Nanobody design against acylphosphatase

Target, an acylphosphatase from the Terrabacteria group: MRYKVRFEGIVQGVGFRYEVYQIATQLKLTGWVRNEMDGSVLCEVQGTNKKIEYLINHLYQVPRFQIDSVIKEEIPIKNESSFRMAN

Starting nanobody, numbered sequentially along the chain: QVQLVESGGGLVQTGGSLRLSCAASGRTDDILIMGWFRQAPGKEREFVSSIILINGRTFYANSVKGRFTISRDNAKNTVYLQMNSLKAEDTAVYYCAARDPYGPSPRDESGYKYWGQGTQVTVSS

Backbone model:
Amino acid sequence: MRYKVRFEGIVQGVGFRYEVYQIATQLKLTGWVRNEMDGSVLCEVQGTNKKIEYLINHLYQVPRFQIDSVIKEEIPIKNESSFRMAN
Amino acid sequence: QVQLVESGGGLVQTGGSLRLSCAASGRTDDILIMGWFRQAPGKEREFVSSIILINGRTFYANSVKGRFTISRDNAKNTVYLQMNSLKAEDTAVYYCAARDPYGPSPRDESGYKYWGQGTQVTVSS
């Protein structure tokens, strides 16, 4: 499955993108994460639902992140080999 | 396949206290957020409080902030609402609700998938 995920809250300037990148890479998920101009973080993530749920639950457990909403939308699969931080 | 059972409602005088409990059972592995909503006679159901189970972060309606405290016991799959300094306006049926991590704010009723039967709280002068 591949999802577009928007995180809202105190999620910029707190190491959020880097944490997503580290955990997604460890889980061998593919996709990307970036900061948005409105203060949200946007992510495309592809892998098993179990690994994606693990990533989301991990991010809730990082005390410096304050996640207020997580909007998830299923999108078409892409053929990628890694997870990256996008500029 | 999640069941929520509220308890602890009753009759109390203005200025008094009550503690509500909500025990979750069944397939609770998807549940990350639990909360309380209330409905007074003739009114729409309204948000009271919620808690993110995994990290303990809490949310409160302005009308109850400072008087009500939500807490959790993850070992018992249970959340509590400690209600202090009760007022006549707090009289309502209180519903426990639960949801997964995805969707709008934990304050937003539309994000909640599972609901209890409700417990009556009556505050008399």
């Amino acid at each position: 499955m591949r999802y577009k995920v928007r995180f809202e809250g105190i999620v910029q300037g707190v190491g959020f993108r880097y944490e997503v990148y580290q955990i997604a890479t460890q889980l061998k998920l593919t996709g990307w994460v970036r900061n948005e101009m409105d203060g949200s973080v946007l992510c495309e993530v592809q892998g098993t639902n179990k690994k994606i749920e693990y990533l989301i639950n991990h991010l809730y457990q990082v005390p410096r992140f304050q996640i207020d909403s997580v909007i998830k939308e299923e999108i078409p699969i892409k053929n990628e080999s890694s997870f990256r931080m996008a500029n | 396949q999640v069941q929520l059972v509220e308890s602890g409602g009753g009759l109390v005088q203005t200025g008094g206290s009550l503690r509500l409990s909500c025990a979750a059972s069944g397939r609770t592995d998807d549940i990350l957020i639990m909360g309380w909503f209330r409905q007074a006679p003739g009114k729409e159901r309204e948000f009271v409080s919620s808690i993110i189970l995994i990290n303990g972060r809490t949310f409160y309606a302005n009308s109850v902030k400072g008087r009500f405290t939500i807490s959790r016991d993850n070992a018992k799959n249970t959340v509590y609402l400690q209600m202090n300094s009760l007022k006549a306006e707090d009289t309502a049926v209180y519903y426990c609700a639960a949801r997964d991590p995805y969707g709008p704010s934990p304050r937003d009723e539309s994000g909640y998938k599972y609901w209890g039967q409700g417990t009556q709280v009556t505050v008399s002068s």

All structures here were computed, and every statement about binding rests on a predicted score for the interface rather than on a measurement.

Round 1 combined L32F, Y102N and P104V, and predicted affinity was far lower than for the starting design, the first reference. The variant could not be placed reliably. The binder's Leu32 had rested against target Tyr60, its Tyr102 had covered target Ile56, Val70 and Lys72, and its Pro104 had only grazed the surface. Losing the tyrosine ring was a plausible cause, though the mutations could not be separated.

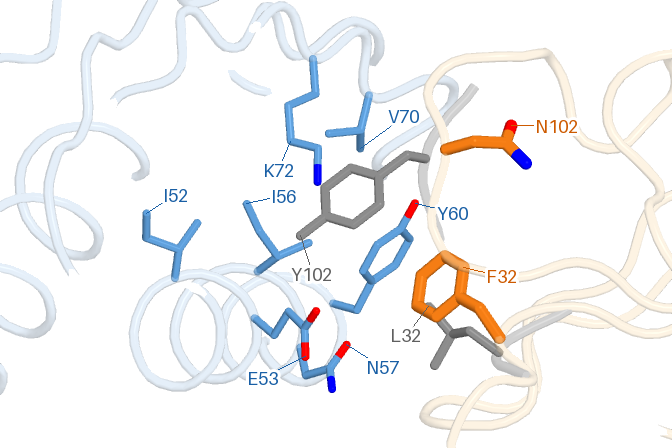
Y102N and L32F overlaid on the earlier pose near target Ile56, Tyr60 and Val70, with old side chains gray, new ones orange and target residues blue. Each close-up shows one of several predicted models, with close polar atoms joined by dashes; a bond that most other predictions lack is treated as absent in the text.

In round 2, D100T improved predicted binding and became the reference. Neither side chain at this CDR3 position made steady contact with the target, but the binder's Gly103 gained a backbone hydrogen bond to target Ser69. The effect was probably indirect, through the shape of the loop.

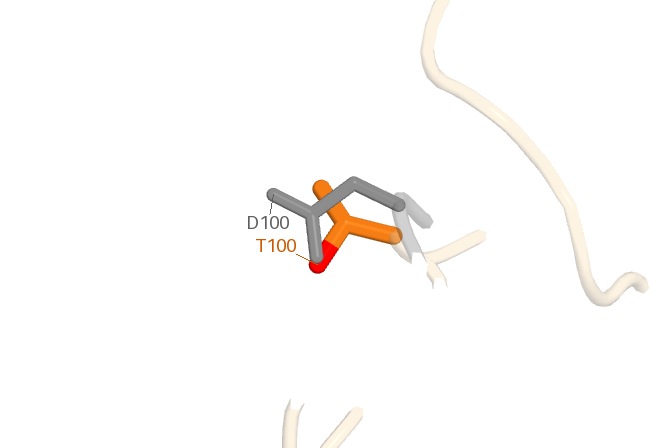
D100T, with no target residue close enough to show.

Round 3 tried N55L, G103M and P104K, which were predicted to weaken binding greatly. No dependable pose emerged. The binder's Asn55 had hydrogen-bonded to the backbone of target Tyr60, and its Gly103 to target Ser69 and Val70. Leucine cannot make that side-chain bond, and methionine may have crowded the close approach of the backbones.

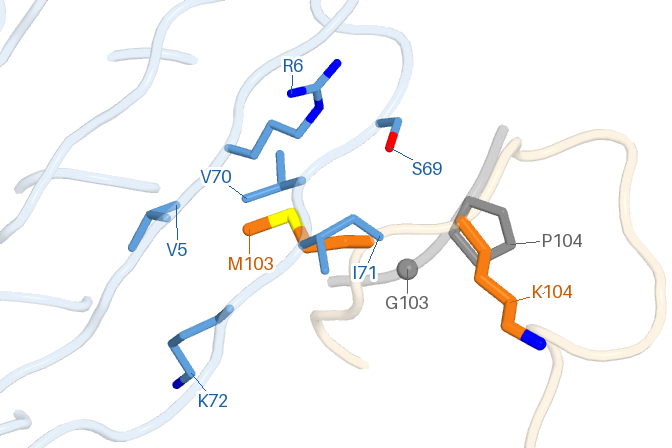
G103M and P104K overlaid on the earlier pose, beside target Ser69, Val70 and Ile71.

With G103L alone, in round 4, predicted affinity decreased sharply. The pose was again uncertain. Since the binder's Gly103 paired backbone to backbone with target Val70 on a strand, the site probably needed glycine's small size or conformational freedom.

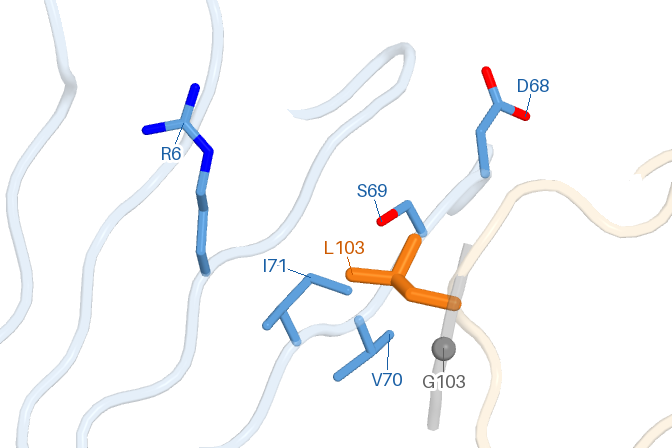
G103L overlaid on the earlier pose, next to target Asp68 to Ile71.

Round 5 introduced I54R in CDR2, and predicted binding was greatly reduced. The binder's Ile54 had lain against Asn57 and Gln61 on the target helix, whereas the arginine variant found no reliable position. A long, charged side chain apparently suited this spot less than a compact hydrophobic one.

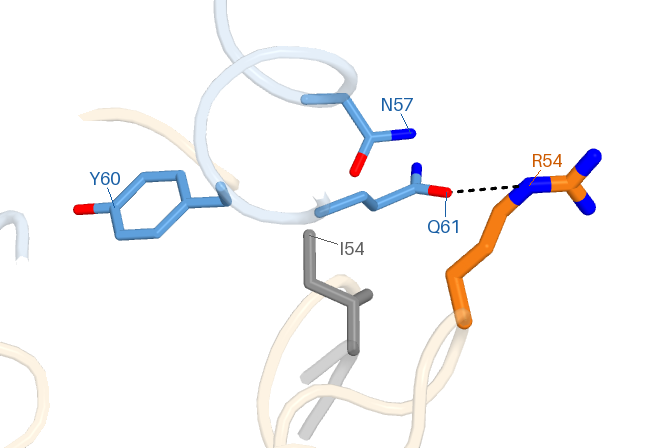
I54R with target Asn57, Tyr60 and Gln61.

In round 6, L32F by itself raised predicted affinity and was carried forward. The binder's Phe32 in CDR1 contacted target Tyr60 as the leucine had, perhaps offering a broader surface to the ring. This suggested that the loss in round 1 came from the other mutations.

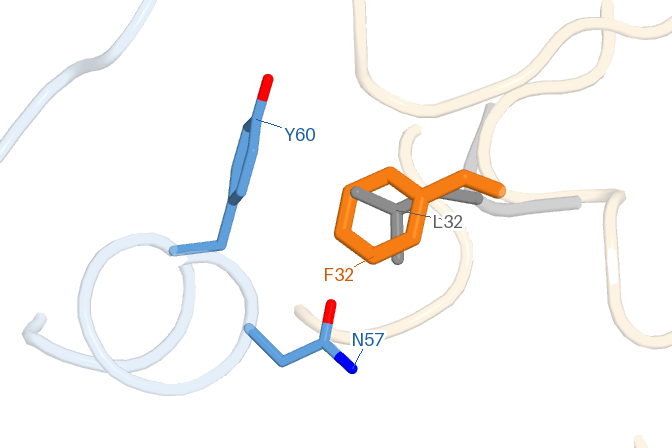
L32F with target Asn57 and Tyr60.

Round 7 made the CDR2 mutation I52L, which was far inferior by the score. Both isomers touched target Tyr60, and the binder's Phe32 even added a contact with target Asn57. The contacts did not explain the drop.

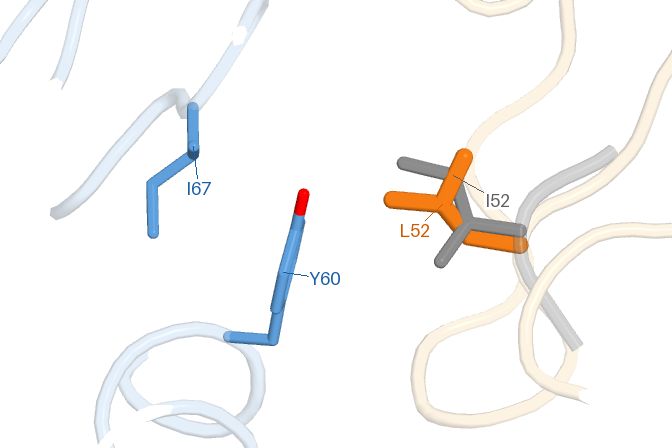
I52L with target Tyr60 and Ile67.

Round 8 brought together I52M, N55M and P104S, and predicted affinity was much lower. The complex could not be modelled with confidence. The mutations altered two binder residues that met target Tyr60, one by packing and one by a hydrogen bond, and removed a proline that may have stiffened CDR3. None could be singled out.

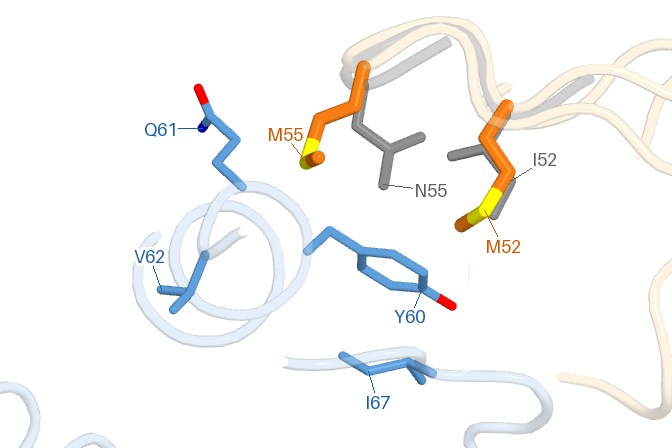
N55M and I52M overlaid on the earlier pose, near target Tyr60, Gln61 and Ile67.

In round 9, I52L, N55G and P101L together were predicted to strengthen binding greatly, giving a new reference. The pose shifted. The binder's Pro101 had touched only target Tyr60, while Leu101 kept the backbone hydrogen bond to it and spread across target Glu53, Ile56, Asn57 and Tyr60. The binder's Leu52 now reached target Asn57 and Gln61 as well as Tyr60. Its Gly55 gave up the asparagine's hydrogen bond and only brushed target Gln61.

Elsewhere on the binder, Phe32 moved from target Tyr60 to Glu53, and Ile54 traded packing against target Gln61 for a backbone hydrogen bond to Asn57. The binder's Arg57 left target Gln66 and bonded to the backbone of Tyr60. Broader coverage of the helix may explain the gain, but no one mutation could take the credit. I52L had scored poorly alone, so its effect evidently depended on its companions.

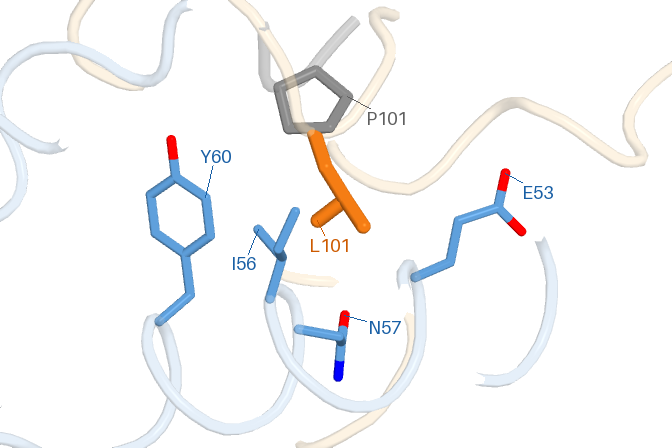
P101L with target Glu53, Ile56, Asn57 and Tyr60.

D30G, in round 10, left predicted binding essentially unchanged and was not kept. This CDR1 position had no steady target contact with either residue, which fitted its indifference to losing a charge.

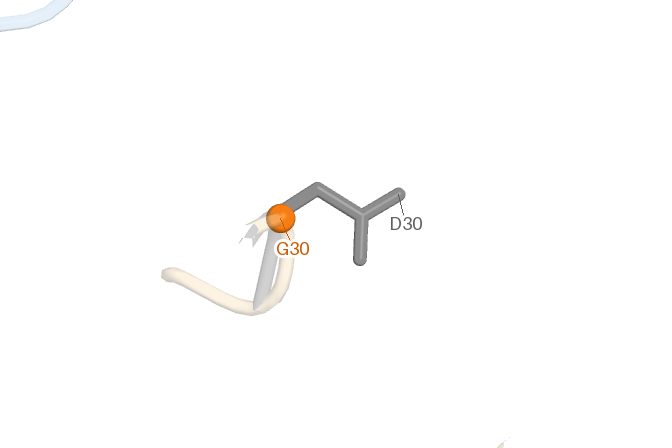
D30G, with no target residue within drawing range.

Round 11 tested L52V, and predicted affinity decreased. The shorter valine still touched target Tyr60 but no longer reached Asn57 or Gln61. The binder's Ile54 switched its backbone hydrogen bond from target Asn57 to Gln61, and its Arg57 lost bonds to the backbone of target Val62 and Pro63 while adding contacts at Tyr60 and Gln61. Leucine's reach seemed to help seat CDR2 in this pose.

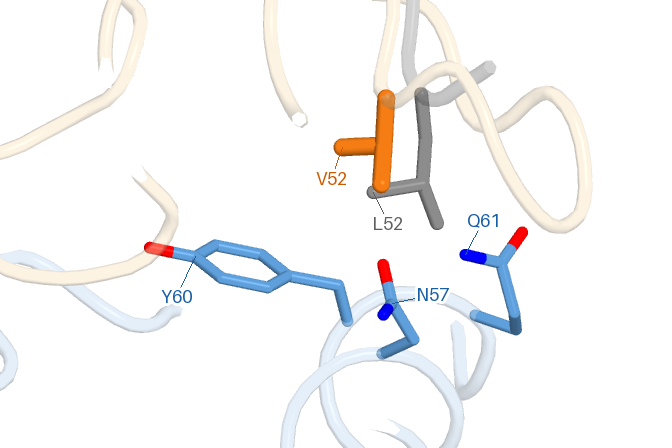
L52V with target Asn57, Tyr60 and Gln61.

Round 12 applied L52I, G55N and L101R, and the result was far inferior to the reference by the score. With binder positions 52 and 55 restored to their starting residues, the pose shifted and several older contacts returned, including the hydrogen bond from the binder's Asn55 to target Tyr60. The binder's Arg101 formed a salt bridge with target Glu53 and a hydrogen bond to Asn57, but lost the leucine's contacts with Ile56 and Tyr60. The new polar bonds apparently did not make up for the lost packing and the two reversions.

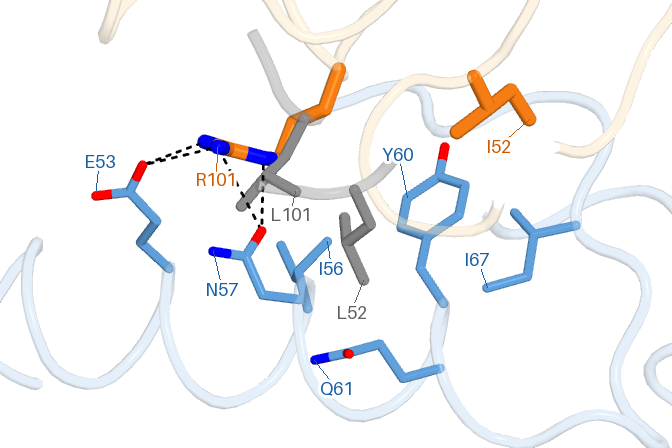
L101R and L52I with target Glu53, Ile56, Asn57, Tyr60 and Gln61.

In round 13, R57S was predicted to weaken binding. The binder's Arg57 had hydrogen-bonded to the backbone of target Tyr60, Val62, Pro63 and Phe65 and leaned against Gln61 and Pro63. Serine only skimmed target Tyr60 and Gln61, and the binder's Leu101 also lost its backbone bond to Tyr60. Arginine's length and multiple donors probably suited the carbonyls exposed where the helix turns into a loop.

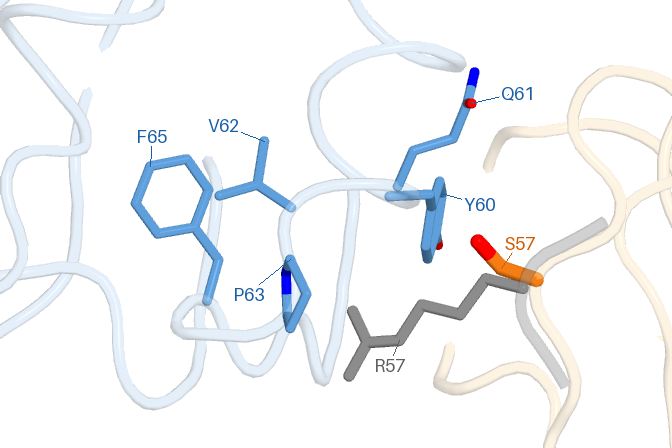
R57S with target Tyr60 to Pro63 and Phe65.

Predicted affinity was far lower with L101H in round 14. No trustworthy pose remained. A polar, rigid ring probably fitted poorly where the binder's leucine had nestled among target Glu53, Ile56, Asn57 and Tyr60.

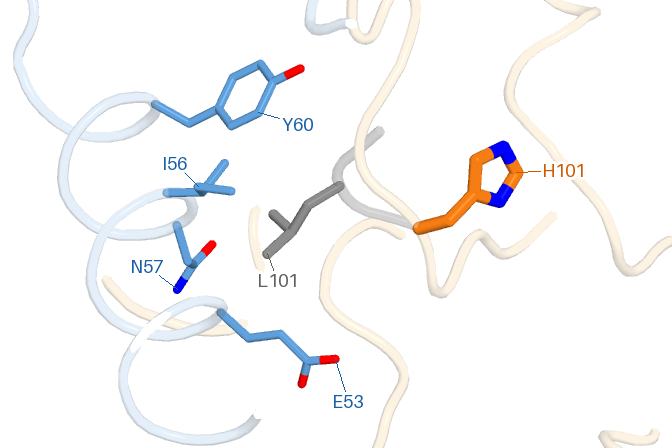
L101H with target Glu53, Ile56, Asn57 and Tyr60.

In round 15, Y102G greatly reduced predicted binding. The binder's tyrosine had spanned target Ile56 on the helix and Val70 and Lys72 on the strand, while glycine made only a faint contact with Val70. The binder's Leu52 also lost touch with target Asn57. The ring appeared to be an anchor, consistent with round 1.

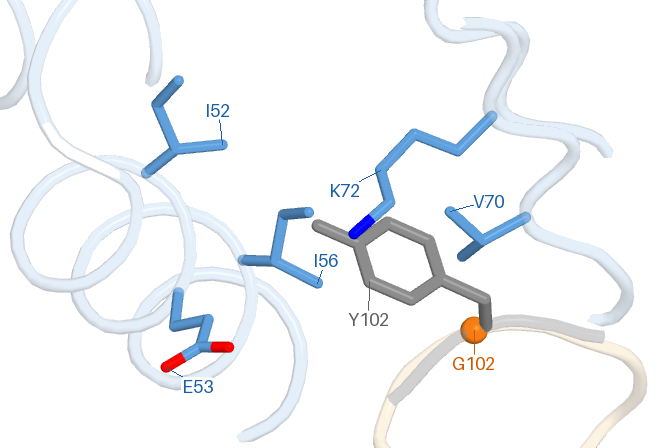
Y102G with target Ile56, Val70 and Lys72.

Round 16 combined I33K, L101Y and P106Y, and predicted affinity fell steeply. The binder's placement became uncertain. All three binder positions had bordered target Tyr60, with Ile33 only marginally in contact. A new charge and two large rings may have overloaded that area, though their shares of the loss were unknown.

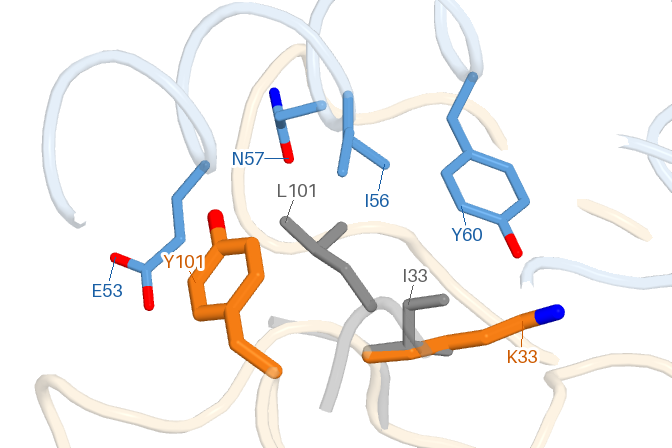
L101Y and I33K overlaid on the earlier pose, near target Glu53, Ile56, Asn57 and Tyr60.

In round 17, R57L, G103Y and S105M were predicted to weaken binding severely. The variant had no credible pose. It lacked the binder's Arg57 donors and carried bulky side chains where the binder's Gly103 and Ser105 had paired with the backbone of target Val70 and Asp68. Rounds 4 and 13 suggested that either of the first two mutations could have contributed.

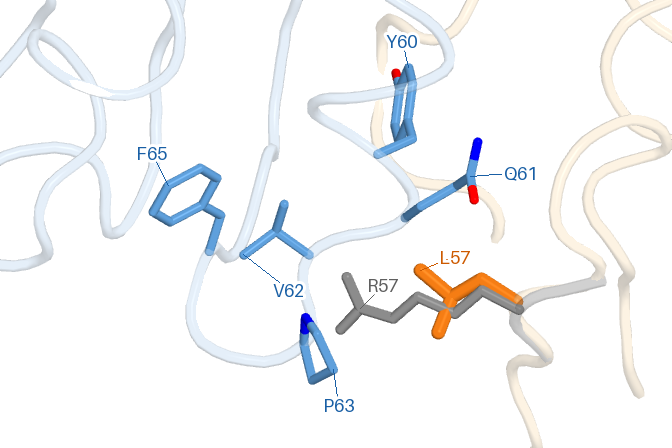
R57L overlaid on the earlier pose, beside target Tyr60 to Pro63 and Phe65.

The best design was that of round 9, carrying L32F, I52L, N55G, D100T and P101L. Its interface was modelled with confidence, and its predicted affinity was far higher than at the start.

Final nanobody: QVQLVESGGGLVQTGGSLRLSCAASGRTDDIFIMGWFRQAPGKEREFVSSILLIGGRTFYANSVKGRFTISRDNAKNTVYLQMNSLKAEDTAVYYCAARTLYGPSPRDESGYKYWGQGTQVTVSS

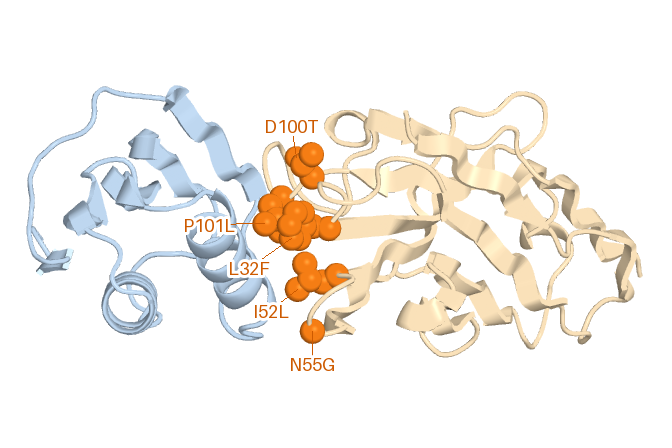
The final complex, with the target pale blue, the binder pale orange and side chains that differ from the start as orange spheres.

The predictions favored a binder that covered the target helix from Glu53 to Gln61, especially Tyr60, with hydrophobic side chains. In the best design these were the binder's Leu52 and Leu101, supported by Phe32 and Pro106. They also favored a large ring at binder position 102 to bridge target Ile56, Val70 and Lys72, and arginine at binder position 57 to bond with the backbone beyond the helix. Along the target strand, the binder's small Gly103 and Ser105 paired with Val70 and Asp68 through their backbones. Away from the contacts, threonine was preferred to aspartate at binder position 100.

On the binder, the predictions argued against bulk at 103, arginine at 54, histidine at 101, and shorter side chains at 52, 57 or 102. Arginine and tyrosine at 101 also fared badly, though only in combinations. Leu52, Gly55 and Leu101 were best treated as a set, since their predicted gain was seen only together.